A tryptophan on one of the target's helices marked the near end of a long binding site, which ran past histidines and acidic side chains to a phenylalanine in a loop. The target was a DUF5063 domain-containing protein from Planococcus, possibly one domain of it, and the binder was a 70-residue minibinder. All structures and binding outcomes here were computed, with no affinity measurements behind them.

Target sequence: MRSKEVRAFVTTATTYCDFIDSHISFEEKENLSKLLKSLSQLYAKALELPEVEPKEEHSIDLKFPLPKVEFKSYNVYLEIFNPYCDTTPVKGCLEDDITDIYSEIKKGLILYEHGHELEAVWHWKFGLKMHWGEHATSAIRALQSIKSC

Starting binder: EEEYYYEYYRFRERARMFLRAFLRNRDHFTRSERRYYRDQFRRMYRRLYHNPEFREVALLILRLYLLFFR

Structure prediction before any mutation:
């Protein structure tokens, strides 16, 4: 049974992937602002996803094309990777962030559409904690900083 | 070239994070968690293997994959 939190995430995730697939240039500040909004909504809805345990293993091959996104001068930014553990700055990459988030979200959408709803929710929630959540918060911070330029 | 260097640097930190989490908890991972980590290391390998500047890191990721996920 689908919760309202899961349905809201599926809508937001679909909107995110469709936006990225539209191949919009992210050189213009209007599109960067739309991306900031979309990522913020995705992250917020992901936090509301339930913790679930998938009962079945799937065997679907989850290959799909990755989007091509370009940020030009905004692509590279500085961050501390884990502010509680790291002291050395590293550079992040918006193209990497958006592509990795897209990949994680799309995989779950494919699972969801094939009836593997618990595995989809598990994948999104576990990935939020272990992978794409860090990409999202780093990208959001970088995108917010562009407004100050 | 600086972008490739910084991508490699961030990739190393991410790989270190995943390895640390995996090694700390590997006796307690569910099948789904093990598959998630396996797919992550596989994806990292694919992204870096085709760039000659990152071949050594890609081979390290492959070795870790074979050691833990074969």
């Amino acid at each position: 049974m689908r919760s309202k939190e899961v349905r809201a995430f599926v809508t937001t995730a679909t909107t995110y992937c469709d936006f990225i697939d539209s191949h919009i240039s992210f050189e213009e500040k209007e599109n960067l602002s739309k991306l900031l909004k979309s990522l913020s909504q995705l992250y917020a809805k992901a936090l509301e996803l339930p913790e679930v345990e998938p009962k079945e293993e799937h065997s679907i091959d989850l290959k799909f094309p990755l989007p091509k996104v370009e940020f030009k001068s905004y692509n590279v930014y500085l961050e501390i990777f884990n502010p509680y553990c790291d002291t050395t700055p590293v550079k992040g990459c918006l193209e990497d962030d958006i592509t990795d988030i897209y990949s994680e979200i799309k995989k779950g959408l494919i699972l969801y559409e094939h009836g593997h709803e618990l595995e989809a929710v598990w994948h999104w929630k576990f990935g939020l904690k272990m992978h794409w959540g860090e990409h999202a918060t780093s990208a959001i911070r970088a995108l917010q900083s562009i407004k100050s330029c | 070239e600086e972008e490739y260097y910084y991508e490699y640097y961030r990739f190393r930190e991410r790989a270190r994070m995943f390895l640390r989490a995996f090694l700390r908890n590997r006796d307690h991972f569910t099948r789904s968690e093990r598959r998630y980590y396996r797919d992550q290391f596989r994806r990292m390998y694919r992204r870096l293997y085709h760039n000659p500047e990152f071949r050594e890191v890609a081979l390290l990721i492959l070795r870790l994959y074979l050691l833990f996920f074969r």

The binder's first helix lay against target F81, H131 and E134, while its second ran from W122 toward the acidic E104, D100 and D96. In what follows, residues numbered up to 51 belong to the binder and higher numbers to the target. Each round modified the current lead, initially the starting binder, and was compared with it.

Round 1 introduced F11Q and E13M, and predicted affinity increased. In the first helix, E13 had rested on target F81 with its negative charge close to D86. Methionine packed against both, plausibly relieving that repulsion. Position 11 had no steady contact before or after, though the two effects could not be separated. This design became the current lead.

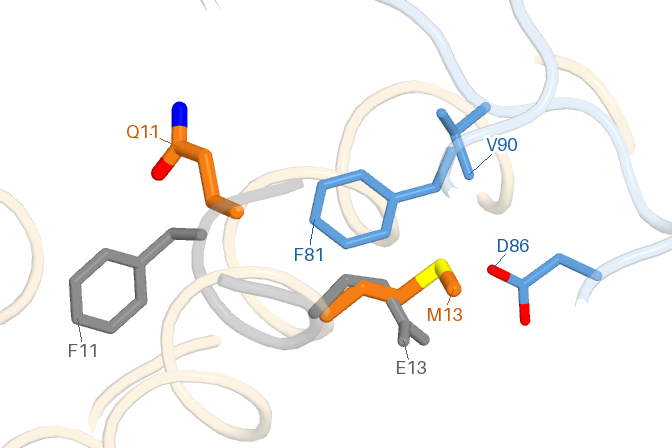
E13M and F11Q near target F81, D86 and V90, with old side chains in gray, new ones in orange and target residues in blue. Dashes in these pictures mark polar contacts in a single prediction; only those that persist from model to model count as bonds in the text.

Round 2 tried Y5L and R31L, giving a poorer predicted binder. Y5 had no steady partner, whereas R31, in the second helix, had lain against target E57. Leucine may have removed a useful positive charge beside that acid, but the variant could not be placed reliably on the target. Neither replacement was kept.

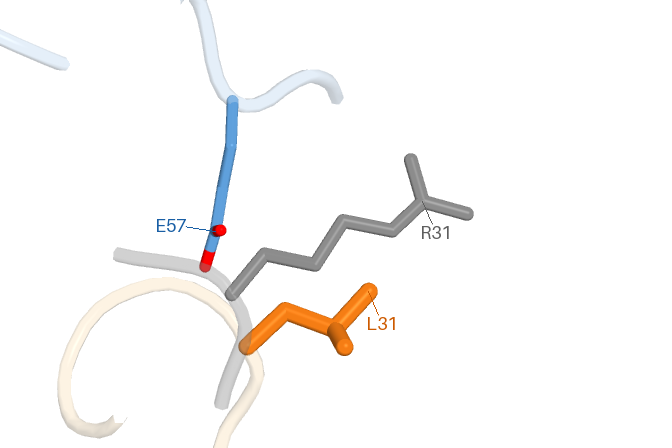
R31L beside target E57.

With Y5S and Y9L in round 3, predicted binding was essentially unchanged. Y9 had packed on target T88 and V90, which the smaller leucine only grazed, and position 5 still had no steady partner. Binder R16 gained a salt bridge to D86, possibly offsetting the looser packing. The current lead stayed.

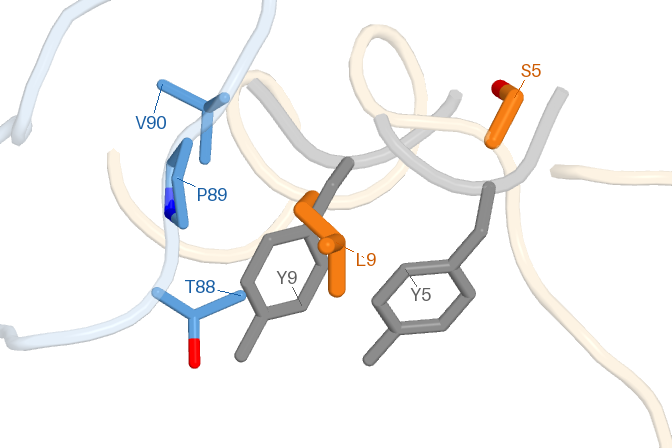
Y9L and Y5S with target T88, P89 and V90.

Round 4 paired Y6R with R31I and came out far behind in the prediction. The ring of Y6 had covered target P89 and K91, so arginine may have traded packing for repulsion from the lysine. Position 31 again lost its charge near E57. No dependable binding geometry emerged, and the pair was dropped.

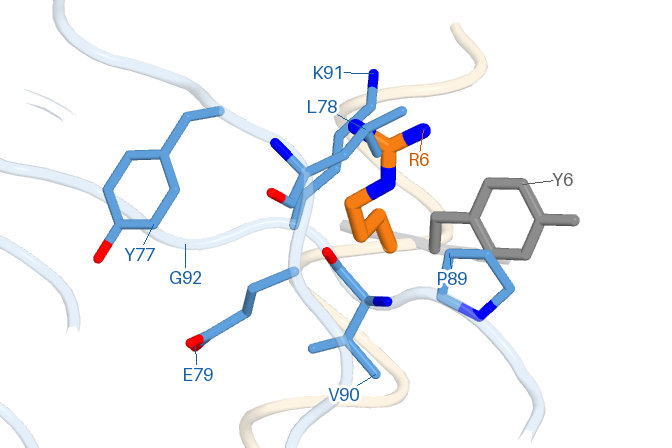
Y6R near target P89, V90 and K91, with the variant laid onto the earlier pose.

E33R and R47F, in round 5, were expected to hurt badly. In the second helix, E33 had packed against target W122 and F126, and R47 had formed salt bridges with D96 and D100. Phenylalanine cannot pair with acids, which suggested one cause, but the variant's placement was too uncertain to tell. Both were discarded.

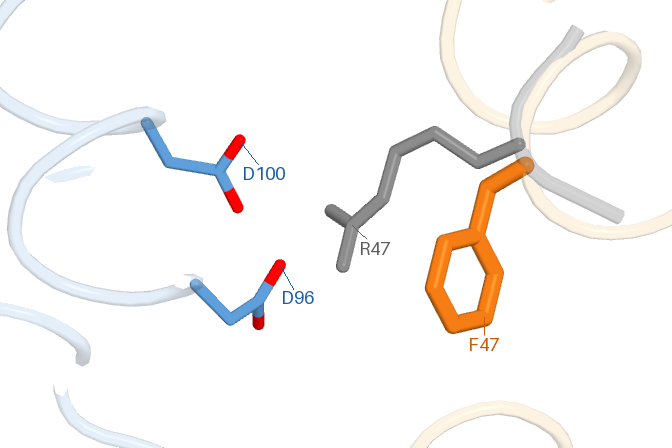
R47F facing target D96 and D100, with the variant laid onto the earlier pose.

Round 6 brought E7R and M17R, and the design was predicted to bind better. E7 had only brushed target K91, whereas R7 formed a salt bridge with E95. R17 preserved methionine's packing on F81 and added a salt bridge to E134. Arginine likely suited this acidic surface because its long stem can pack while its tip pairs with a carboxylate. Both entered the current lead.

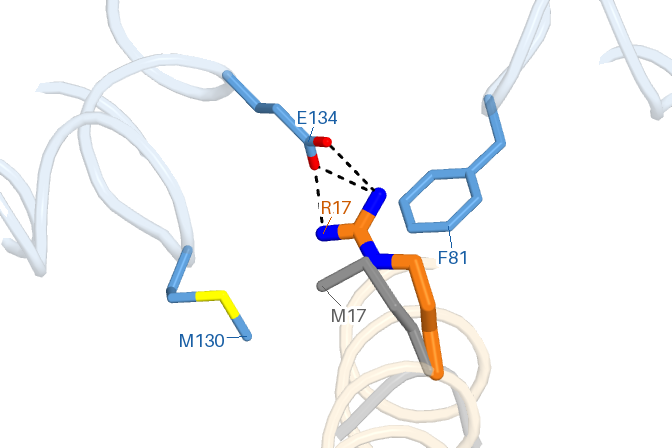
M17R among target F81, M130 and E134.

Round 7 tested M13H and S32F, which finished about level in the prediction. Histidine retained target F81 but lost V90. S32, early in the second helix, had hydrogen-bonded to E119 and touched W122; phenylalanine gave up the bond but spread onto P54, E56 and E57. Gains and losses may have cancelled, and neither was adopted.

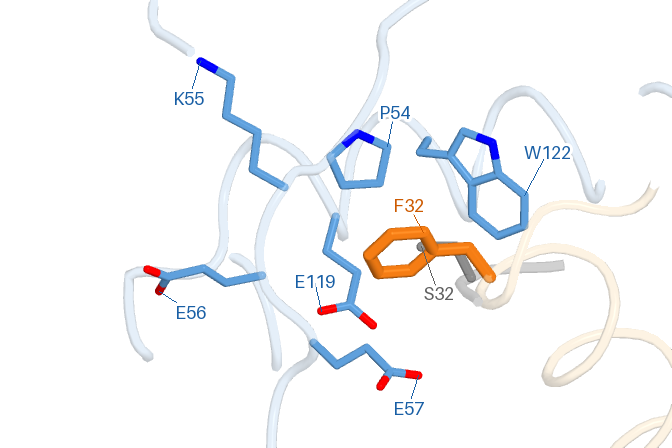
S32F with target P54, E56, E57, E119 and W122.

Predicted affinity decreased sharply with E3D and S32I in round 8. E3 had packed on target V76, close to the like charge of E95, and aspartate kept that charge with less reach. Isoleucine removed the hydrogen bond to E119, but so had phenylalanine, so that loss alone was an unlikely explanation. With no trustworthy model of the complex, the cause remained open. The current lead was retained.

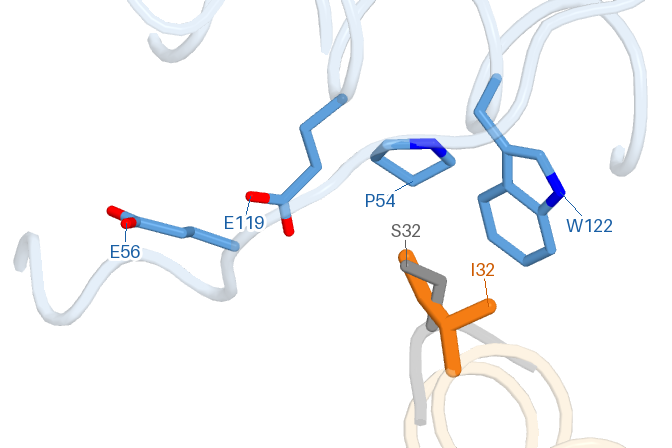
S32I near target P54, E56, E119 and W122.

Round 9 combined R14F and M44Y, yielding a better predicted binder. R14 had a salt bridge to target E134 and a hydrogen bond to H135. Phenylalanine surrendered these but packed among F81, H131, E134 and H135, a ring-rich patch that plausibly suited an aromatic side chain. On the second helix, M44 had lacked a steady partner, while tyrosine packed on H131 and hydrogen-bonded to it. Both were carried forward.

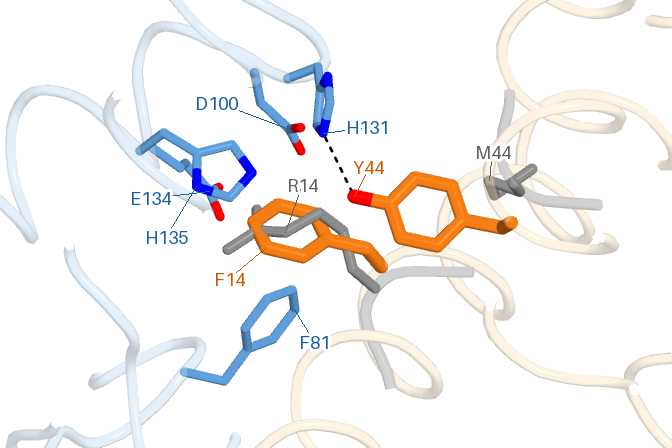
R14F and M44Y around target F81, D100, H131, E134 and H135.

In round 10, R7Q, R10K and R35H were predicted to bind much worse. R7 had been paired with target D96, and R10 with E79 and D97; neither successor held a steady contact. H35 merely touched E57, losing arginine's links to H58 and E119. The binder shifted on the target, probably because several anchors went at once, and the variant was set aside.

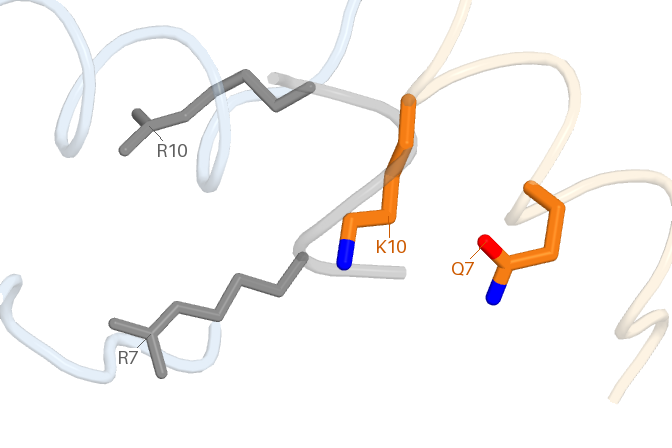
R10K and R7Q, with the old binder laid onto the new pose and no target residue near enough to draw.

Round 11, with M13L and Y49K, fell far behind in the prediction. Leucine packed on target F81 as methionine had, and position 49, late in the second helix, had no steady contact in either form. Binder R17, F18 and Y37 all lost their hold on M130, but the local contacts did not explain why. The current lead stood.

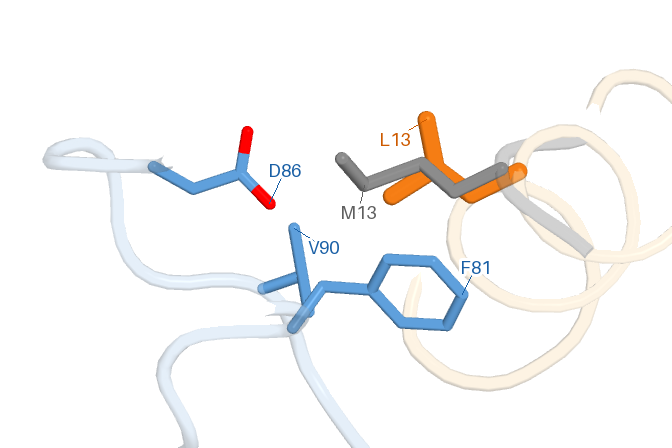
M13L beside target F81, D86 and V90.

M13Y and Y36E, in round 12, made a far poorer predicted binder. M13 had touched target F81, while Y36 had nestled against W122, H123, F126 and G127 and hydrogen-bonded to E104. Glutamate there would remove a broad ring and put acid beside acid, making it the likelier culprit, although the variant found no convincing pose. It was not kept.

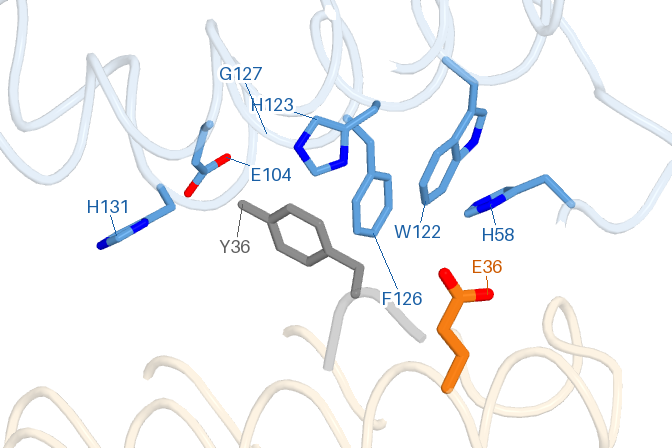
Y36E among target E104, W122, H123, F126 and G127, with the variant laid onto the earlier pose.

Round 13 introduced R10Y, M13L and F29L, and came out ahead in the prediction. Y10 gave up arginine's salt bridges to target E79 and D97 but hydrogen-bonded to Y77 and D97 and packed against F81, G92, C93, D96 and H135. Since lysine had lost contact here, a flat, hydrogen-bonding group may have mattered more than charge. L13 touched F81 and V90, and loop position 29 had no steady partner either way. M13L was thus tolerated in this setting, casting suspicion on Y49K in round 11. All three joined the current lead.

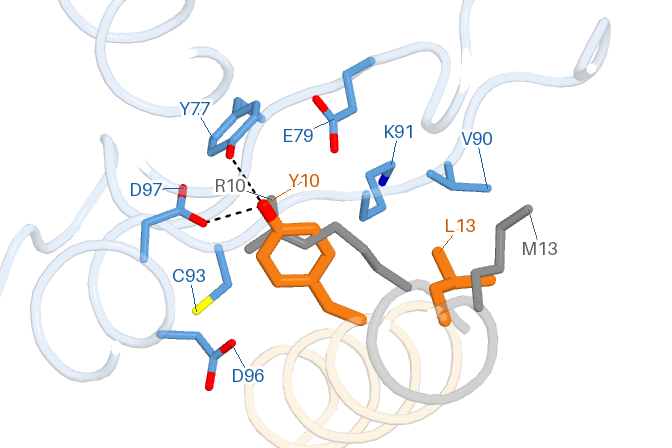
R10Y and M13L with target Y77, E79, V90, C93, D96 and D97.

Round 14 tried F14L, E33M and Q40H, and predicted affinity decreased steeply. Leucine held only target F81, losing the ring's contacts with H131, E134 and H135. M33 still packed on W122 and F126, and H40 kept glutamine's hydrogen bond to E104 while also touching H131. Position 14 therefore looked the most likely source of the drop. None was retained.

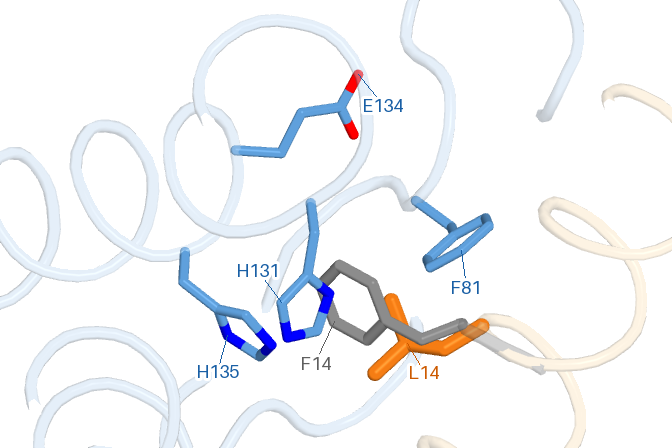
F14L facing target F81, H131, E134 and H135.

R35I, Q40L and Y44M in round 15 were expected to hurt greatly. Isoleucine touched target E57 and S59 but lost the salt bridges to E57 and E119. L40 could not hydrogen-bond to E104, and M44 lost tyrosine's bonds to D100 and H131. Greasy side chains apparently matched this polar stretch poorly, and the current lead remained.

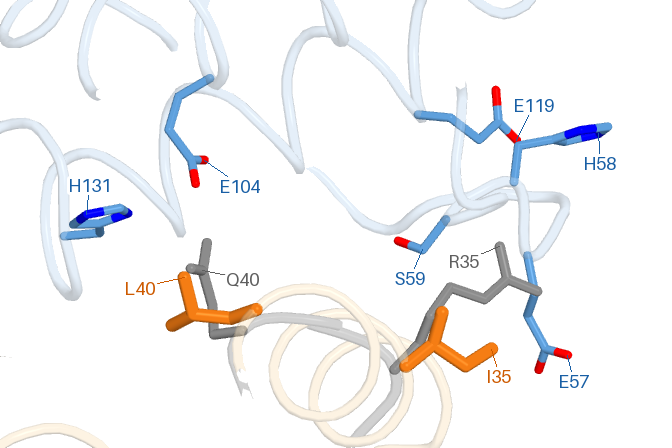
R35I and Q40L near target E57, H58, S59, E104, E119 and H131.

With H50D and N51R in round 16, the design was predicted to bind far worse. These loop positions after the second helix had no steady target contact before or after. Binder R7 lost its contacts with C93 and E95, hinting at an indirect effect, but the mechanism was unclear. Both were rejected.

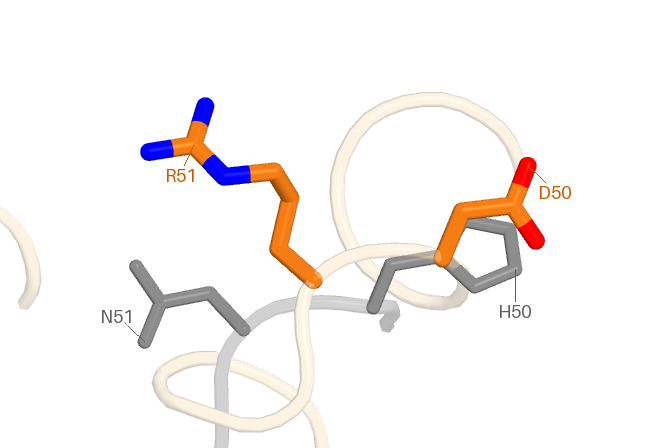
H50D and N51R, with the old binder laid onto the new pose and no target residue within drawing range.

Round 17 tested Y6S and R43P, which landed far behind in the prediction. Y6 had packed on target V76 and K91, a surface serine is too small to cover. R43 had paired with D100 and E104 and hydrogen-bonded to S103; proline offered none of this and could also have kinked the second helix. The variant could not be positioned with confidence and was dropped.

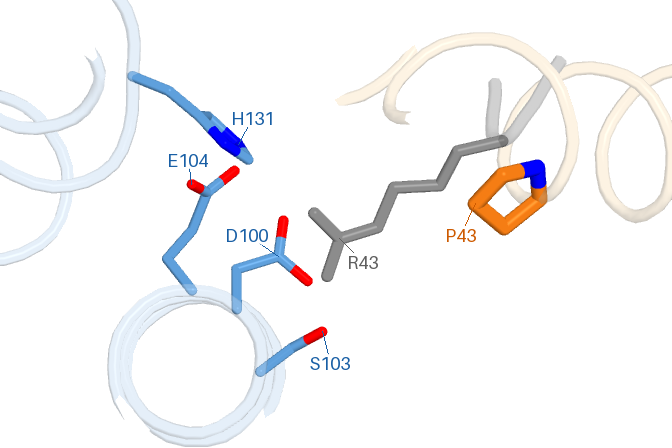
R43P opposite target D100, S103, E104 and H131, with the variant laid onto the earlier pose.

The best design was the one from round 13, a far better predicted binder than the start, with a confidently modelled interface. It carried E7R, R10Y, F11Q, E13L, R14F, M17R, F29L and M44Y.

Final binder: EEEYYYRYYYQRLFARRFLRAFLRNRDHLTRSERRYYRDQFRRYYRRLYHNPEFREVALLILRLYLLFFR

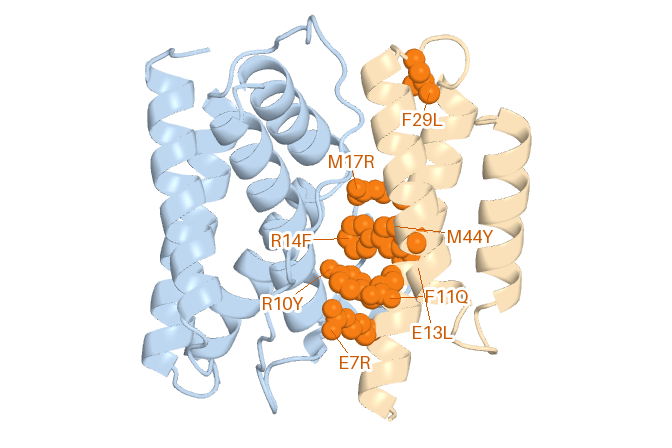
The final complex, with the target in pale blue, the binder in pale orange and side chains that differ from the start as orange spheres.

Because replacements always came in groups, the preferences at single positions are inferences. The predictions favored aromatic rings at the core of the interface: binder Y10 reaching target Y77 and D97, F14 between F81 and the histidines H131 and H135, Y36 against W122 and F126, and Y44 bonding to D100 and H131. They also favored keeping Y6 over K91 and a nonpolar methionine or leucine at position 13 beside F81.

Around these rings, the predictions favored arginines facing the target's acids: R7 at E95 and D96, R17 at E134, R31 and R35 at E57, and R43 and R47 at D100, with a hydrogen-bond donor at position 40 for E104. They argued against placing acids beside target acids, shrinking the central rings, putting aliphatic side chains in place of these polar partners, and introducing proline into a contact helix. Even positions with no target contact, such as the loop at 50 and 51, were not safe to change freely in the models.